The target was a Tse2 ADP-ribosyltransferase toxin domain-containing protein from the leotiomyceta fungi. Its binding site included a loop stretch from Lys32 to Phe37 with Arg27 nearby, a helix bearing Thr71, Asp74, Leu75 and Asn78, and the following loop from Phe79 to Lys82.

Target sequence: MSRFIARFSIFPKELFRLNNGNTIRIRDRAVKRVGSFDVTTEDGKVKPKAVDHPDTYQPPNGASMRPNTKTQHDLVKNFIGKDMIVYSVPLGTKLPDDLTLVHEKGDHFSLQPTREMTLEEFNSKINEFYRMSAKQFTREQWLEAYPSPSETA

The starting design was a helical minibinder of 93 residues: MAEELFELLEEVYDLAEEYFEDNDDVRTLFDMFLFSLADILEDGDMTEEMFRLAQSRFQEYMQYFKEHSPEVYDLLSELKEKFQEFYEEKQSQ

Folding the sequences together gives this model.
Amino acid sequence: MSRFIARFSIFPKELFRLNNGNTIRIRDRAVKRVGSFDVTTEDGKVKPKAVDHPDTYQPPNGASMRPNTKTQHDLVKNFIGKDMIVYSVPLGTKLPDDLTLVHEKGDHFSLQPTREMTLEEFNSKINEFYRMSAKQFTREQWLEAYPSPSETA
Amino acid sequence: MAEELFELLEEVYDLAEEYFEDNDDVRTLFDMFLFSLADILEDGDMTEEMFRLAQSRFQEYMQYFKEHSPEVYDLLSELKEKFQEFYEEKQSQ
């Protein structure tokens, strides 16, 4: 049995990612630690853990995203950063073959590789995906566009 | 000094992670708070608004952990003090 809810090649709903600035830098627990981690590399590689090992999958392993939930609102309201951006990826957005979207649990989704790649390559793929597929909001713009949660966790 | 702050930040993160065993909305927000502090320390760039928000969040989380984990509370108190010293040093440059 998979240790996550589902995996998608197309966005099943609108999802958001909070970021400081317009460049996403995936953080690796294996090399350095500081605060939250996005992946744990093995020999410098991000592994397609949800694809290859669904029964033993352990987060984190990708770029976090959430729908319009209370948790997402709390994160947007409480973020501390100079250049806060909320990325919005709409329902029905298709993923490239080397990325997949994993619904891990609750309202937490994760954009992950479908094949092994270096951290540098993963960063490049993630940034290209958001550049091509996402709308950007400031904190104020996002809260105006999404004044209240529309989904429960 | 930035290295000392990173070490303290890591201690806070590790201890709080043991406290938050299950998915907790507070954990998600707290982790993001610590991540924001780490980014500020790496960049060395903090506006007055960012400092005010950080101090407010320190007070909220210290109040939370005062009731739930005195160990995390004590570390947060130390981190808050050193973070303020960091800000004051930046203001003098």

Every structure and outcome here was computed, and none was measured. Each mutant was built from the best design so far, called the parent, and compared with it. Residues belong to the binder unless marked as the target's.

## Mutant 1: positions 10, 42 and 53

Carrying Glu10Lys, Glu42Arg and Leu53Tyr, the binder was predicted to bind far worse than the parent. No reliable complex emerged. Glu10 had formed a salt bridge with target Arg33, and Leu53 had rested against target Ile80. Two charge reversals facing a basic loop, or the bulkier tyrosine, could have been responsible.

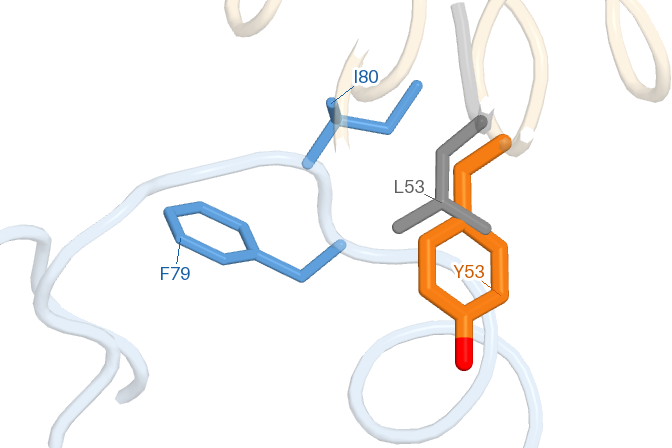
Leu53Tyr beside target Phe79 and Ile80, with the old side chain gray, the new one orange and target residues blue. In every panel, a dashed line is a polar contact in that particular model; some don't hold up in repeat predictions, and the text doesn't count them.

## Mutant 2: position 63

When Gln63Glu was introduced, predicted binding stayed about the same. Neither side chain made steady contact with the target, so the added charge on helix 3 probably had little to act on. The parent was kept.

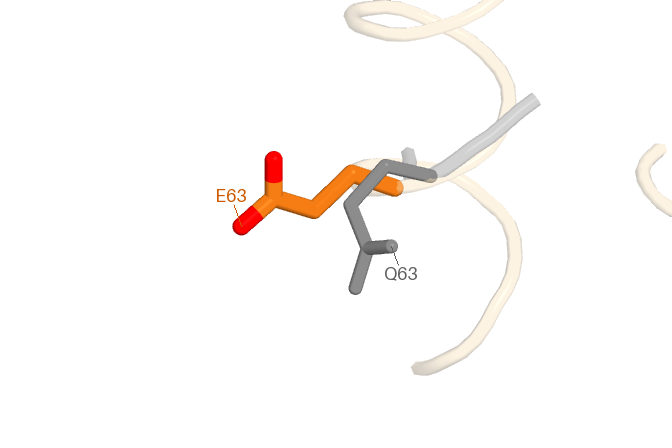
Gln63Glu, with no target residue near enough to draw.

## Mutant 3: positions 9, 35, 36 and 39

With Leu9Trp, Phe35Leu, Ser36Thr and Asp39Asn, predicted binding fell sharply. Leu35 met target Gly35 and Ser36, whereas Phe35 had met target Arg27. Thr36 still touched target Ile80 but lacked the serine's hydrogen bond to its backbone, and Trp9 found no steady partner. A new hydrogen bond from Asn39 to target Ser36 apparently did not compensate.

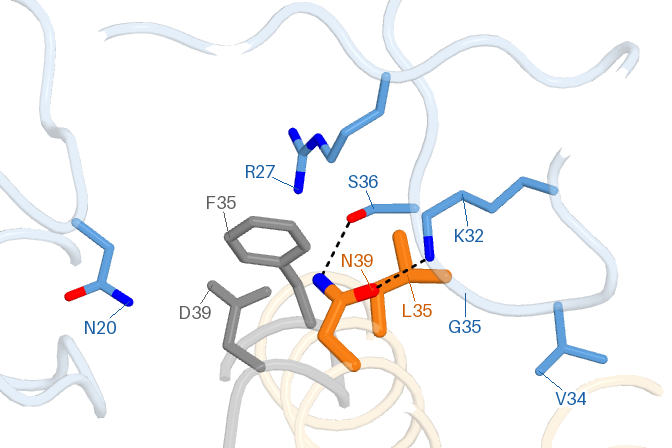
Phe35Leu and Asp39Asn near target Arg27, Gly35 and Ser36.

## Mutant 4: positions 29, 31, 40 and 53

Carrying Leu29Phe, Asp31Ile, Ile40Thr and Leu53Ile, the binder was expected to bind far worse. It could not be placed confidently on the target. In the parent, Leu29 lay against target Asp74 and Leu75, and Leu53 against target Ile80. Reshaping both hydrophobic contacts may have spoiled the fit, though the other two mutations could also have contributed.

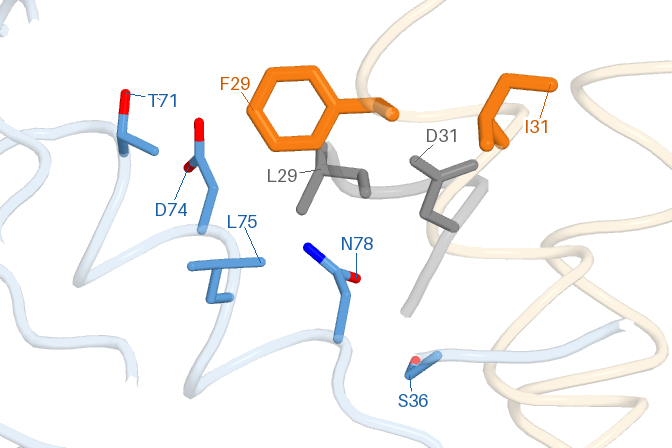
Leu29Phe and Asp31Ile near target Ser36, Asp74 and Leu75.

## Mutant 5: positions 6, 9, 10 and 28

Introducing Phe6Tyr, Leu9Ile, Glu10Leu and Thr28Ala left modelled binding about level, and the parent stayed. Leu10 traded the salt bridge with target Arg33 for nonpolar contact with target Val34, while Ala28 only grazed target Leu75, where threonine had packed. Positions 6 and 9 remained peripheral. New contacts elsewhere, including a salt bridge from Asp39 to target Arg27, may have offset the losses.

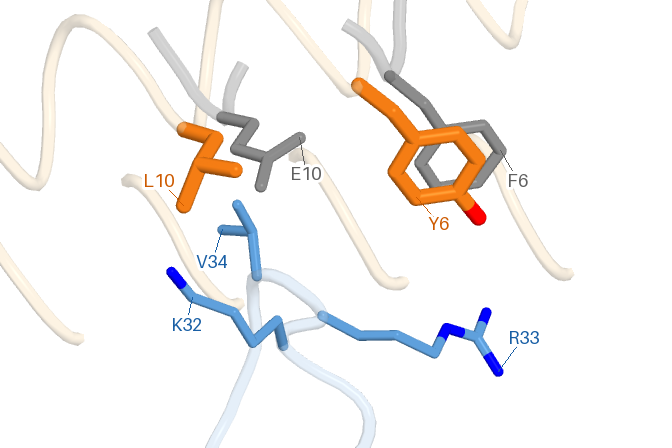
Glu10Leu and Phe6Tyr beside target Lys32, Arg33 and Val34.

## Mutant 6: position 35

With Phe35Gln, predicted binding went up, and this mutant became the parent. Both side chains lay against target Arg27 from helix 2, so the contacts alone did not explain the gain. Glutamine's combination of reach, flexibility and a polar tip plausibly suited this charged loop surface better than an aromatic ring.

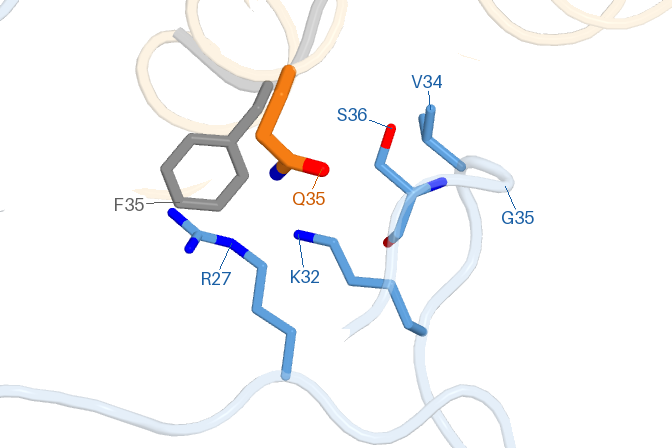
Phe35Gln beside target Arg27, Gly35 and Ser36.

## Mutant 7: positions 31, 32 and 89

Carrying Asp31Asn, Met32Ser and Glu89Ile, the binder was predicted to bind better, and all three were carried forward. Ser32 gave up most of methionine's contact with target Leu75, Asn78 and Phe79. Asn31 only brushed the target, and Ile89 made no steady contact. However, Tyr13 gained packing against target Arg33 and Val34, and Gln35 against target Gly35. The binder may have settled closer to that loop, but no single mutation could be credited.

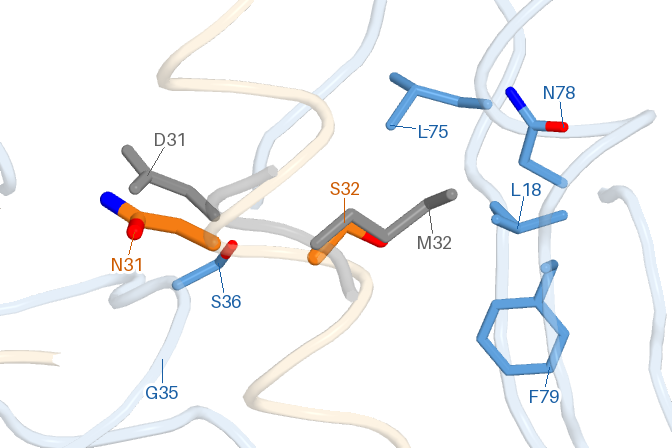
Met32Ser and Asp31Asn near target Ser36, Leu75, Asn78 and Phe79.

## Mutant 8: positions 6, 29, 33 and 53

When Phe6Met, Leu29Ile, Phe33Tyr and Leu53Met were introduced, computed binding barely moved, so none was kept. Ile29 retained target Asp74 and Leu75 and also reached target Asn78. Tyr33 and Met53 both stayed on target Ile80, and Met6 lost only a marginal contact. These conservative swaps seemed to preserve the hydrophobic fit.

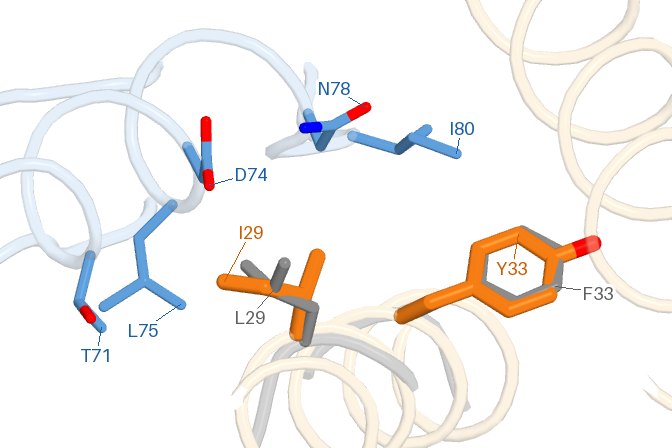
Leu29Ile and Phe33Tyr near target Asp74, Leu75, Asn78 and Ile80.

## Mutant 9: positions 25, 29 and 33

With Asp25Asn, Leu29Asn and Phe33Tyr, predicted binding went down. Asn25 gained hydrogen bonds to target Thr71 and Asp74, and Asn29 to target Asn78 and the backbone of target Leu75. Tyr33 remained on target Ile80, as in mutant 8. Polar groups must shed water to form such bonds, which may have made them a poor exchange for leucine's nonpolar surface.

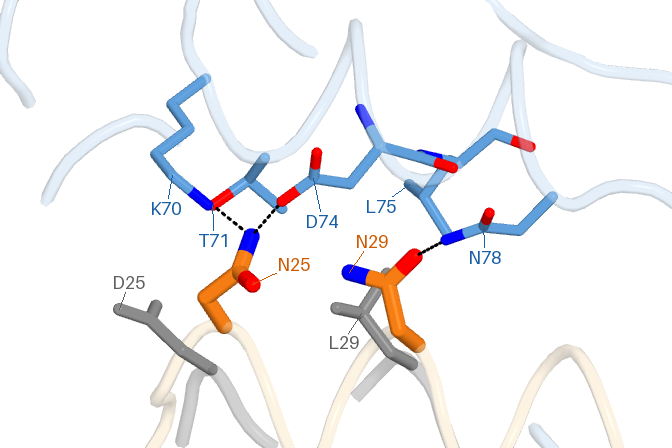
Leu29Asn and Asp25Asn beside target Thr71, Asp74, Leu75 and Asn78.

## Mutant 10: positions 29, 42 and 57

Carrying Leu29Tyr, Glu42Tyr and Arg57Asp, the binder was expected to bind far worse. Its position on the target became uncertain. The mutations removed Glu42's salt bridge with target Lys32, replaced the arginine lying against target Asn78 with a short acid, and put a large ring where leucine had met the target helix. Any of these might have hurt.

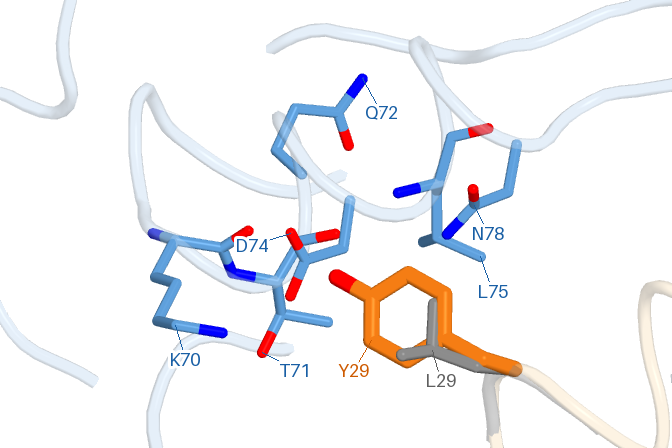
Leu29Tyr, laid onto the parent's pose, near target Thr71, Asp74, Leu75 and Asn78.

## Mutant 11: positions 10, 13 and 29

Introducing Glu10Phe, Tyr13Asn and Leu29Phe weakened predicted binding. Phe10 and Phe29 kept their predecessors' packing partners. Asn13 hydrogen-bonded to the backbone of target Gly35 but lost the tyrosine's packing on target Arg33 and Val34. Thinner coverage of that loop was one possible cause, and the ring at position 29 was another.

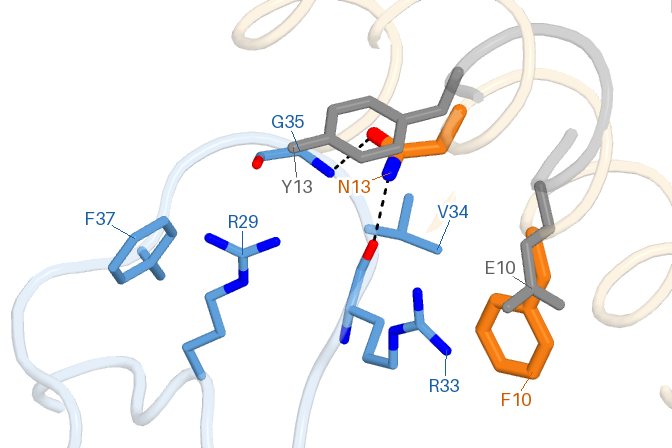
Tyr13Asn and Glu10Phe beside target Arg33, Val34 and Gly35.

## Mutant 12: positions 13, 28, 35 and 54

With Tyr13Val, Thr28Ser, Gln35Asn and Ala54Ile, modelled binding declined. Asn35 added hydrogen bonds to target Arg27 and Ser36, Ser28 bonded to target Arg66, and Ile54 packed against target Ile80. Yet the smaller side chains at 13, 28 and 35 gave up packing on target Arg33 and Val34, Leu75, and Gly35, respectively. Those losses may have outweighed the new bonds.

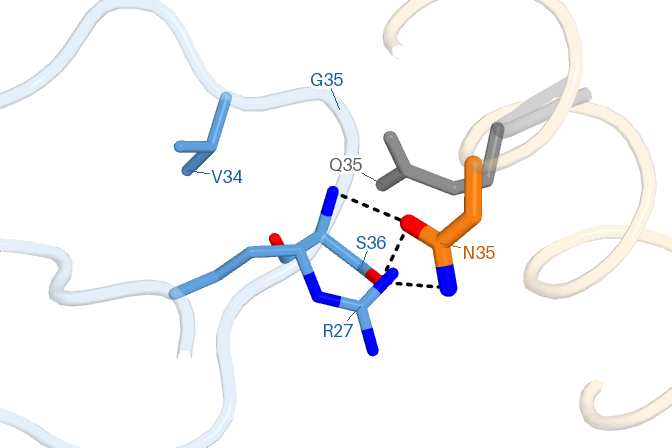
Gln35Asn beside target Arg27, Gly35 and Ser36.

## Mutant 13: positions 34, 56, 57 and 60

Carrying Leu34Met, Ser56Lys, Arg57Asn and Glu60Met, the binder was predicted to bind better and became the parent. Arg57 had leaned on target Asn78, whereas Asn57 hydrogen-bonded to its backbone. Met34 and Met60 made only glancing contacts, and Lys56 no steady one. Tyr13 also exchanged packing on target Arg33 for a bond to the backbone of target Gly35. These backbone bonds may have helped, although the four mutations were never separated.

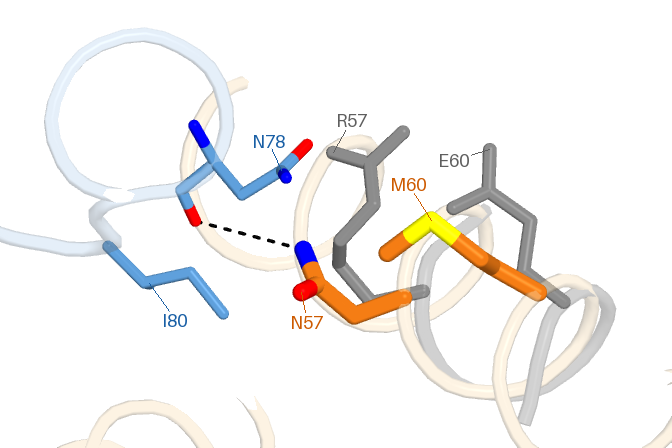
Arg57Asn and Glu60Met near target Asn78 and Ile80.

## Mutant 14: position 29

When Leu29Gln was introduced alone, predicted binding weakened. Glutamine still lay against target Asp74 and Leu75 and added a hydrogen bond to the backbone of target Thr71. Because nothing else was mutated, this supported the inference from mutant 9 that nonpolar packing mattered more here than hydrogen bonding.

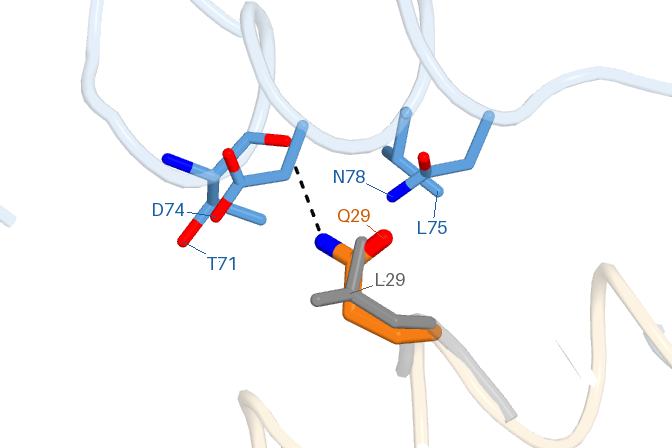
Leu29Gln beside target Thr71, Asp74, Leu75 and Asn78.

## Mutant 15: positions 6, 28 and 35

With Phe6Arg, Thr28Trp and Gln35His, predicted binding dropped steeply. His35 kept glutamine's contacts and added target Lys32. Trp28 lost threonine's packing on target Leu75 and merely skimmed target Arg66. Arg6 had no steady partner, and Glu10's salt bridge with target Arg33 disappeared. An oversized side chain at 28, or positive charge near the basic loop, could have contributed.

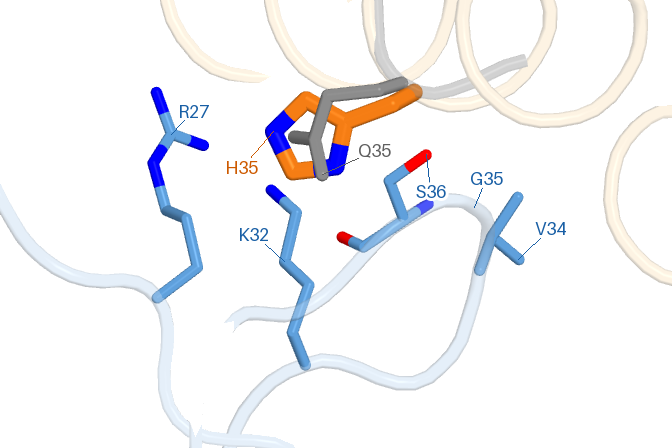
Gln35His near target Arg27, Lys32, Gly35 and Ser36.

## The final design and the target's preferences

The best design was mutant 13, with a confidently modelled interface and far better predicted binding than the start. It carried Asp31Asn, Met32Ser, Leu34Met, Phe35Gln, Ser56Lys, Arg57Asn, Glu60Met and Glu89Ile.

Final sequence: MAEELFELLEEVYDLAEEYFEDNDDVRTLFNSFMQSLADILEDGDMTEEMFRLAQKNFQMYMQYFKEHSPEVYDLLSELKEKFQEFYEIKQSQ

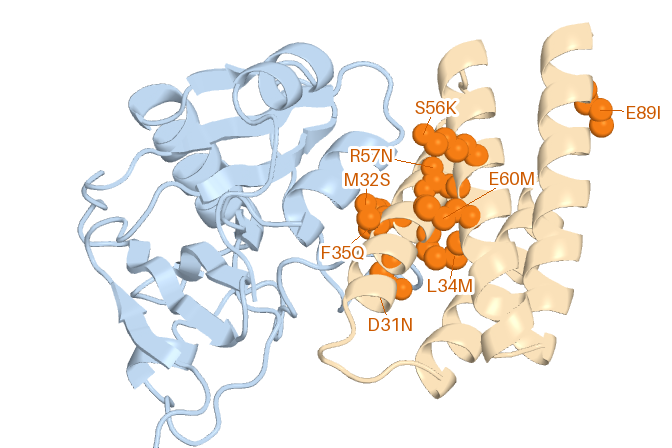
The final complex, with the target pale blue, the binder pale orange and mutated side chains as orange spheres.

The predictions favored a medium-sized aliphatic side chain at position 29, against target Asp74 and Leu75, and glutamine at 35, against target Arg27 and Gly35. Single mutations backed both preferences, while the rest were inferred from combinations and contacts.

Favored designs surrounded target Ile80 with hydrophobic Phe33, Met50 and Leu53, and bonded to its backbone through Ser36. Thr28 packed on target Leu75, Asn57 bonded to the backbone of target Asn78, and Tyr13 covered target Val34 and Gly35. Glu10, Glu42 and Asp45 paired with target Arg33, Lys32 and Lys82, respectively, although the first pairing appeared replaceable.

The predictions argued against polar residues at 29 and, less directly, against rings at 28 or 29, smaller residues at 13, and positive charge facing the target's basic loop. Extra hydrogen bonds were generally not favored when they came at the expense of hydrophobic packing.